A tryptophan at the start of a short helix was the landmark of this site on an LCCL domain-containing protein from the Colletotrichum gloeosporioides species complex. The binder set against it was a three-helix minibinder of 91 residues.

Target sequence: MAAPTQVTIRDLNGTWRMSKTLSDDLGPSLALQGMPWILRKAVSYATITGKLSQTQDDKGITSIAIQQTASGGIKGEDEKHKLDGAENIHGSLMFGAQHVRSSWLDVKTTNPLSLSGEPLDPYLLQGWLDEEQPGQPGHITVNVINERAGWKADQVWGFSNIDGQRYRIAKFLVSKGEEIAPVRVVYEWVGRE

Starting binder: GGEDEEEEEEDEIEFKRRVKLLKWMLQRLEQAIKTMKKKGDDEDEKNAEKIEKAAEKLRDIKRLAENGEVDKDELEEALDEFMEDGEEEEE

Computed backbone of the complex, before any changes:
């Protein structure tokens, strides 16, 4: 379902389902990250649901944890993001060690940068609903570097209208050398539980 | 025991991680087959046959690992070969 208006980038708590019909094909981006074709095909049939917990500590720093489940009740790899821009190392079962940074992002900043210091591609900055308030960035950015495999992924999270309905969106740009794979992932709201 | 016990413990941890990856992949393949058979599409049936073959390869590797017939390096090599074979059917 579309995201209710009271669900914002500042309160994403709840359960979200990846839309297979509204999302781009993830195949090219997964291939760039090193997933074999047969596994990419199998994963394309899965329904991914994430239970998202968003909290703020006593210093005002936001943390996001996502418990992912695939079709048939199969648990996926959890995500954890602290929105302070600091580097963390994540051990992915499939992809190995990844250097992850997460932070708030103002997409209207002149020449916004990825958390690894490069300019963010315009693809990641376009198509968003303007839900920012003064002094409160309206988006989240994530930077993932897999040095061993030689790829990088930049993400921006926010909300967009699709066919007149409001959805949570994550836009990804995976790059490896000269190859790039942009992906728009659309999430449907399931509920607060 | 210091270093020798640490290396054996590291190898066991790595072996278990590879078995966990193997099981993760097998679960995805098996669930995909179940989903595709439910839909009954001709293209899905063709993909189901390919995915079933891949799942059988992973089941064979899993059997070897569970029987103690492969060590950490042999398991890694078998999974690497699986990954390479999985690329053949793209397009």
């Amino acid at each position: 379902m579309a995201a209710p208006t009271q669900v914002t980038i500042r309160d994403l708590n709840g359960t979200w389902r990846m839309s297979k019909t509204l999302s781009d094909d993830l195949g090219p981006s997964l291939a760039l990250q090193g997933m074999p074709w047969i596994l990419r095909k199998a994963v394309s049939y899965a329904t991914i649901t994430g239970k998202l917990s968003q909290t703020q500590d006593d210093k005002g720093i936001t943390s996001i944890a996502i418990q992912q489940t695939a079709s048939g009740g199969i648990k996926g790899e959890d995500e954890k993001h602290k929105l302070d821009g600091a580097e963390n190392i994540h051990g992915s079962l499939m992809f190995g060690a990844q250097h992850v940074r997460s932070s708030w992002l103002d997409v209207k900043t002149t020449n916004p940068l990825s958390l690894s210091g490069e300019p963010l591609d315009p693809y990641l900055l376009q198509g968003w609903l303007d839900e920012e308030q003064p002094g409160q960035p309206g988006h989240i950015t994530v930077n993932v570097i897999n040095e061993r495999a030689g790829w990088k992924a930049d993400q921006v999270w926010g909300f967009s209208n699709i066919d007149g309905q409001r959805y949570r969106i994550a836009k990804f740009l995976v790059s490896k050398g000269e190859e790039i794979a942009p992906v728009r992932v659309v999430y449907e709201w399931v509920g607060r539980e | 025991g210091g270093e020798d016990e640490e290396e054996e413990e590291e190898d066991e941890i790595e072996f278990k991680r590879r078995v966990k990856l193997l099981k993760w992949m097998l679960q995805r393949l098996e669930q995909a087959i179940k989903t595709m058979k439910k839909k009954g599409d001709d293209e899905d049936e063709k993909n189901a046959e390919k995915i079933e073959k891949a799942a059988e390869k992973l089941r064979d590797i899993k059997r070897l690992a569970e029987n103690g017939e492969v060590d950490k390096d042999e398991l890694e090599e078998a999974l690497d070969e699986f990954m390479e074979d999985g690329e053949e059917e793209e397009e």

All structures were modelled, and each effect on binding was judged from a computed score, without experiments.

That tryptophan, W37, shared its target helix with I38, L39, K41, A42 and Y45. Binder helix 1 ran from target L93 and M94 past L39 to I74 and Y45, helix 2 lay along the target helix, and helix 3 met its beginning at P36. Each mutant was built on the working design, the best so far, and replaced it only by outscoring it.

The mutant carrying A32S, K50I and M83R was a poorer predicted binder than the start. Binder M83 had rested against target P36 and M94, whereas arginine only grazed G34 and P36, and binder G86 lost its backbone hydrogen bonds to target W37 and I38. Charge probably suited this nonpolar spot badly, although the mutation was not tested alone.

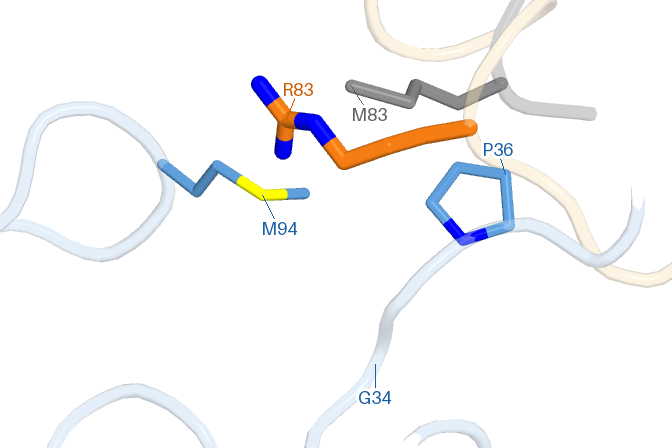
M83R near target G34, P36 and M94, with the old side chain gray, the new one orange and target residues blue. Here and below, any dashes link polar atoms that lie close in one sampled model; some don't hold up in repeat predictions, and the text doesn't count them.

R28A, Q31W and E87R left predicted affinity about unchanged. The new tryptophan added target Y45 and A46 to the glutamine's contacts with S71 and I74, while reversing the charge at binder position 87 removed a salt bridge to target R40. Gains and losses may have cancelled.

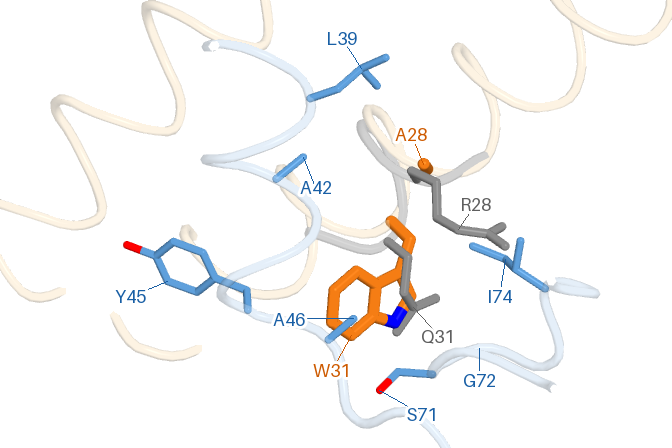
Q31W and R28A beside target A42, Y45, A46, S71 and I74.

With I51Y, A54S and F82D, predicted affinity decreased sharply. Binder I51 and A54 had both covered target I38. The tyrosine kept I38 but traded A42 for W37 and K41, the serine hardly reached I38, and the binder shifted. Added bulk and polarity probably disrupted a close hydrophobic fit.

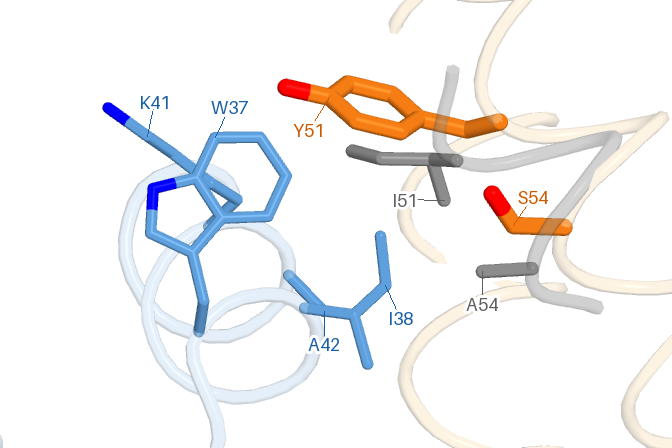
I51Y and A54S with target W37, I38, K41 and A42.

R17A, A32L and T35N were predicted to impair binding severely. Binder A32 had sat against target A42, and T35 against target Y45. The mutant could not be placed reliably, so crowding by the leucine remained only a plausible explanation.

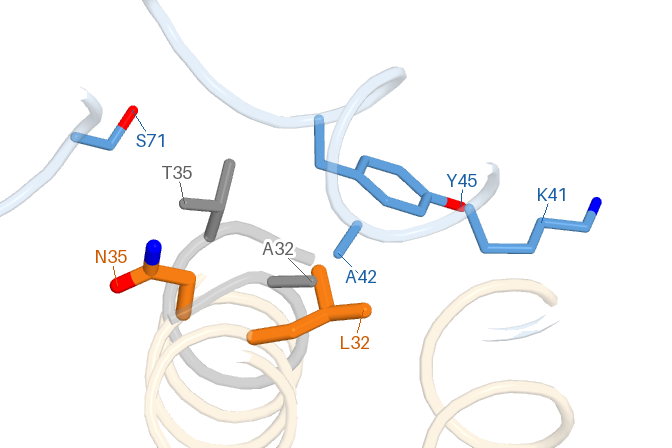
A32L and T35N with target K41, A42, Y45 and S71.

The combination of Q31H, A32L and N47Y was far inferior by the score. Leucine spread from target A42 onto K41 and Y45, histidine kept target S71 but lost I74, and binder position 47 gave up its hydrogen bond to target Y45. Binder W24 and I51 also lost contacts, as though the leucine held the helices apart.

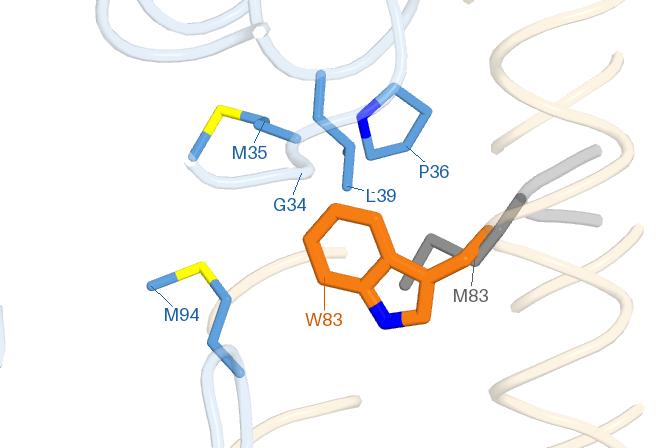
M83W beside target M35, P36, L39 and M94.

That combination was tried directly after another mutant, M25W, M83W and E89F, which was expected to reduce affinity greatly relative to the start. Both tryptophans reached target M35, L39 and M94, more than either methionine had, and the phenylalanine added target I38. However, binder W24 lost target L39 and L93, and G86 lost its backbone bond to target W37. Here too, bulky side chains seemed to have displaced existing contacts, as in the Q31H, A32L and N47Y mutant.

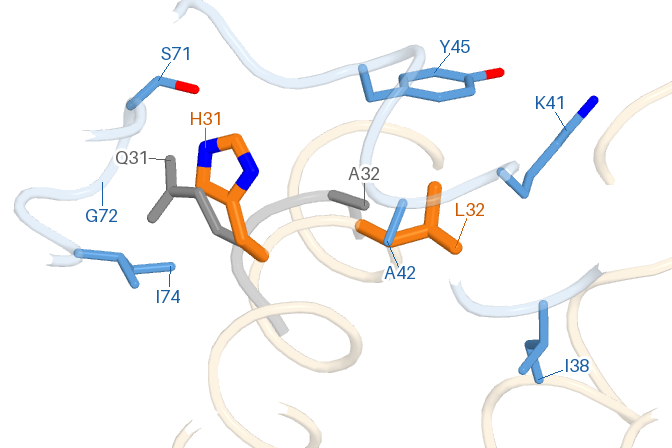
Q31H and A32L among target K41, A42, Y45, S71 and I74.

L22A, Q31H and N47D gave a better predicted binder, which became the working design. With binder A32 intact, histidine kept target S71 and I74, added A46 and hydrogen-bonded to both the backbone and side chain of S71. Aspartate exchanged the asparagine's hydrogen bond to target Y45 for a salt bridge with K41. These polar pairings were the likely source of the gain, since binder position 22 made no lasting target contact.

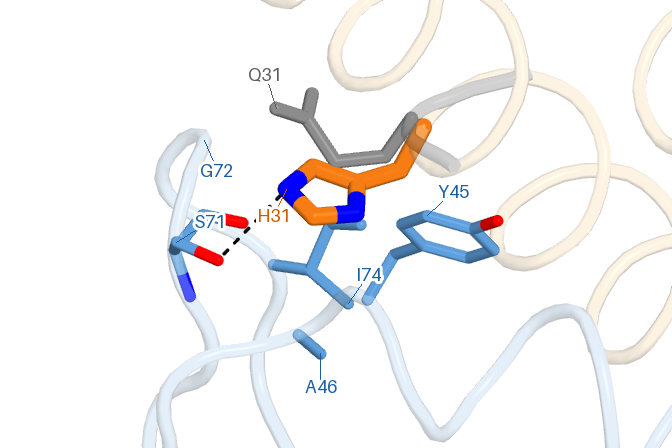
Q31H with target Y45, A46, S71 and I74.

Predicted affinity fell steeply with A32K, F82L and E87L. Lysine lost the alanine's contact with target A42, and binder position 82 let go of target I38, although L87 reached target P36. The binder moved on the site, again suggesting too little room for a long side chain at position 32.

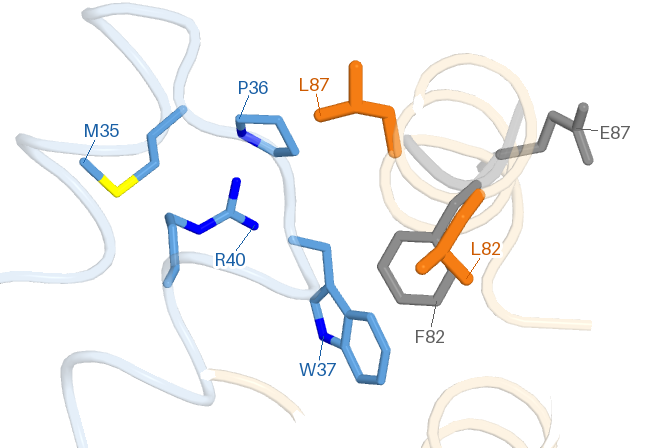
E87L and F82L near target P36, W37 and R40, with the old binder laid onto the new pose.

Q27G, H31N and D44E were inferior by the score. Asparagine preserved the hydrogen bonds to target S71 but not the ring's contact with A46, glycine nearly abandoned target I74, and glutamate touched target Y45 without the aspartate's hydrogen bond. Bonding to S71 was apparently not enough to offset these losses.

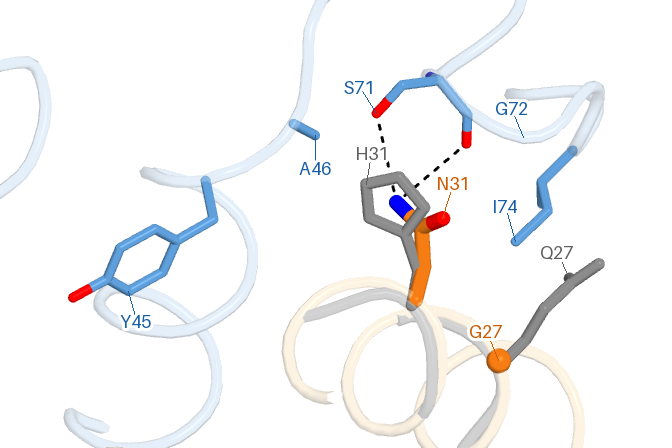
H31N and Q27G beside target A46, S71 and I74.

R17F, A32S and E87R were expected to reduce affinity. Phenylalanine settled against target L93, arginine made only glancing contacts, and serine met target A42 and Y45 as alanine had. Nearby, binder H31 lost target A46 and R28 lost its bond to the target K75 backbone, so even an added hydroxyl may have nudged helix 1.

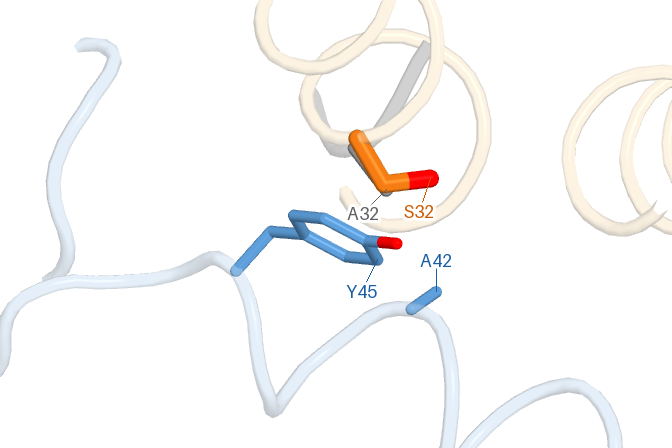
A32S facing target A42 and Y45.

M25F, D44L and E90V made a poorer predicted binder. Phenylalanine added target M94 to the methionine's contact with L39, but leucine could not hydrogen-bond to target Y45, and valine lost the glutamate's contact with target W37. Those losses may have outweighed the extra nonpolar surface.

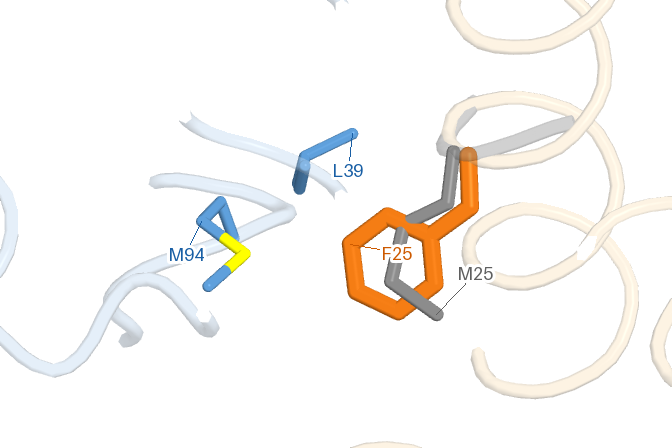
M25F with target L39 and M94.

K20A, Q27F and R28D were predicted to impair binding. Binder R28 had lain against target V43 and bonded to the K75 backbone, whereas the short aspartate only brushed A42 and V43. Binder positions 20 and 27 kept their partners, but W24 lost target L93. A carboxylate was probably a poor match for these nonpolar neighbours.

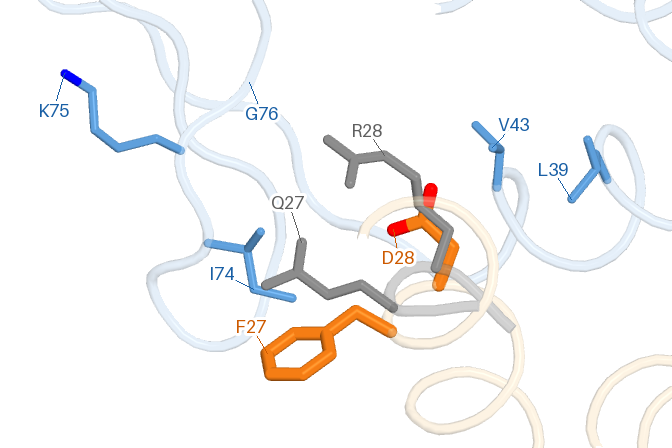
R28D and Q27F near target V43, I74 and K75.

Predicted affinity increased with R28M, T35V and E89A, and all three were carried into the working design. Methionine lay among target V43, A70 and I74, a hydrophobic patch suited to a flexible, uncharged chain. The arginine's bond to the target K75 backbone disappeared, but binder W24 formed one. Valine kept the threonine's contact with target Y45, and alanine gained target W37, so the credit could not be given to one mutation.

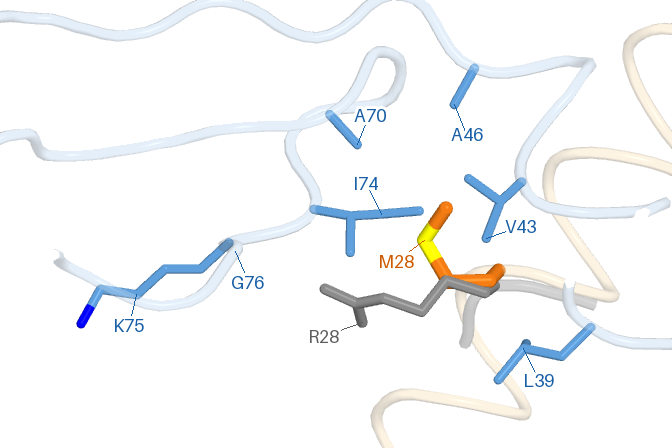
R28M among target V43, A70, I74 and K75.

Q27K, D44E and A54F scored about level with the working design and were not kept. The three positions retained target I74, Y45 and I38 respectively, including the hydrogen bond to Y45. Elsewhere, binder R17 and W24 gained contact with target L93 while K20 lost it, part of an apparently even exchange.

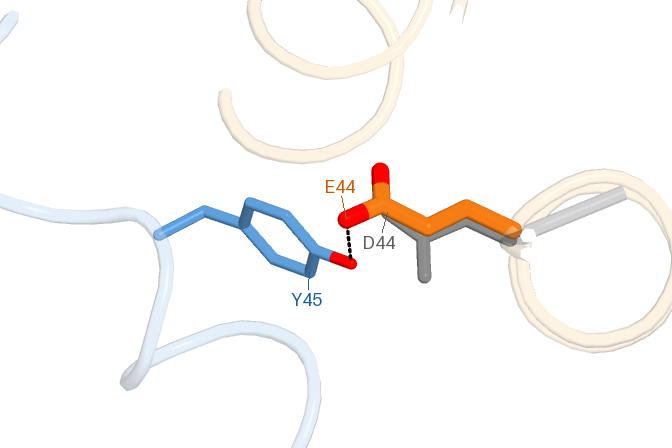
D44E next to target Y45.

L29I, D44E and A54F were expected to lower affinity. Binder L29 had leaned on target I38, which isoleucine scarcely reached, while the other two positions kept their partners. Because D44E and A54F had been tolerated alongside Q27K, the branched isoleucine was the likeliest cause.

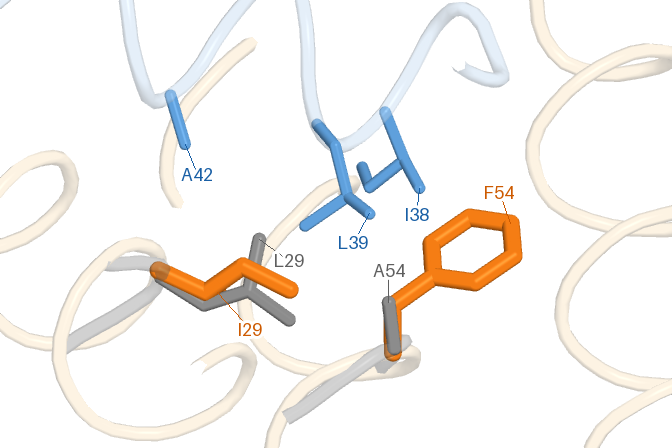
L29I and A54F with target I38, L39 and A42.

With M83W, E87D and E90Y, predicted affinity decreased. Tryptophan bonded to the target G34 backbone but lost the methionine's contact with M94. Aspartate kept the salt bridge to target R40 without the glutamate's bond to the W37 backbone, and tyrosine made no stable contact where glutamate had met W37. The hold on this end of the target helix seemed looser.

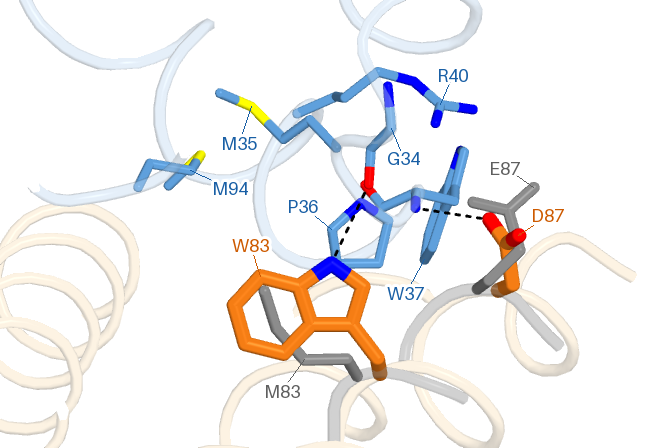
E87D and M83W around target G34, P36, W37, R40 and M94.

Q27K, D41G and D44E made no appreciable difference to predicted binding, and the working design stood. Lysine still met target I74, and binder loop position 41 had no stable partner before or after. Glutamate touched target Y45 but lost the hydrogen bond, suggesting that this bond was dispensable here.

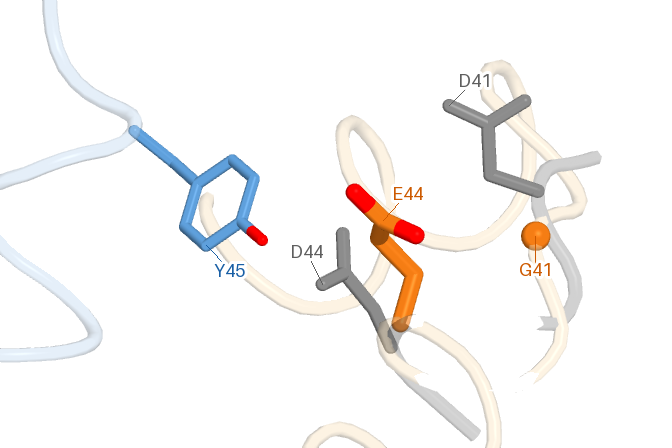
D44E and D41G with target Y45.

The best design overall carried L22A, R28M, Q31H, T35V, N47D and E89A. It was a far better predicted binder than the start, with a confidently modelled interface.

Final binder: GGEDEEEEEEDEIEFKRRVKLAKWMLQMLEHAIKVMKKKGDDEDEKDAEKIEKAAEKLRDIKRLAENGEVDKDELEEALDEFMEDGEEAEE

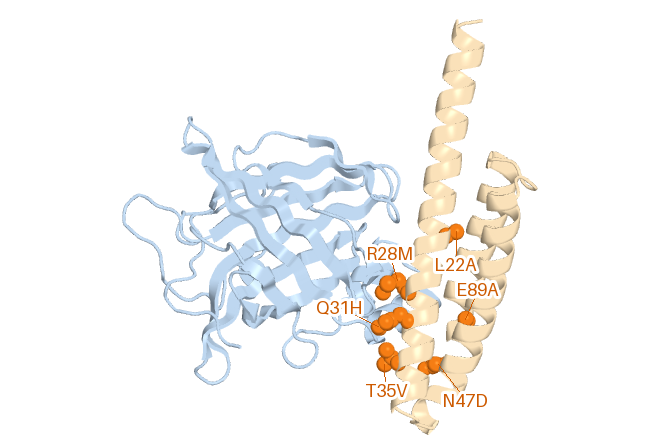
The final complex, with the target pale blue, the binder pale orange and side chains that differ from the start as orange spheres.

The predictions favored a close hydrophobic fit around the target helix, edged with polar pairs, although mutations always came in groups and individual preferences were inferred. On binder helix 1, this meant methionine at 28 for target V43, A70 and I74, histidine at 31 for target S71 and A46, alanine at 32 against target A42, and valine at 35 beside target Y45. Binder L21, W24 and M25 covered the patch of target L39, L93 and M94, while L29 and I51 supplied aliphatic contacts to target I38. On the other helices, the favored set included aspartate at 47 for target K41, methionine at 83 for target P36 and M94, and glutamate at 87 for target R40, with the G86 backbone bonded to target I38.

The predictions weighed most consistently against enlarging binder A32: every such mutant scored lower, and those with leucine or lysine much lower. They also disfavored mutants with aromatic rings at 25 or 51, arginine or tryptophan at 83, aspartate at 28 or isoleucine at 29. Lysine at 27, glutamate at 44 and phenylalanine at 54 could be tolerated, but brought no predicted gain.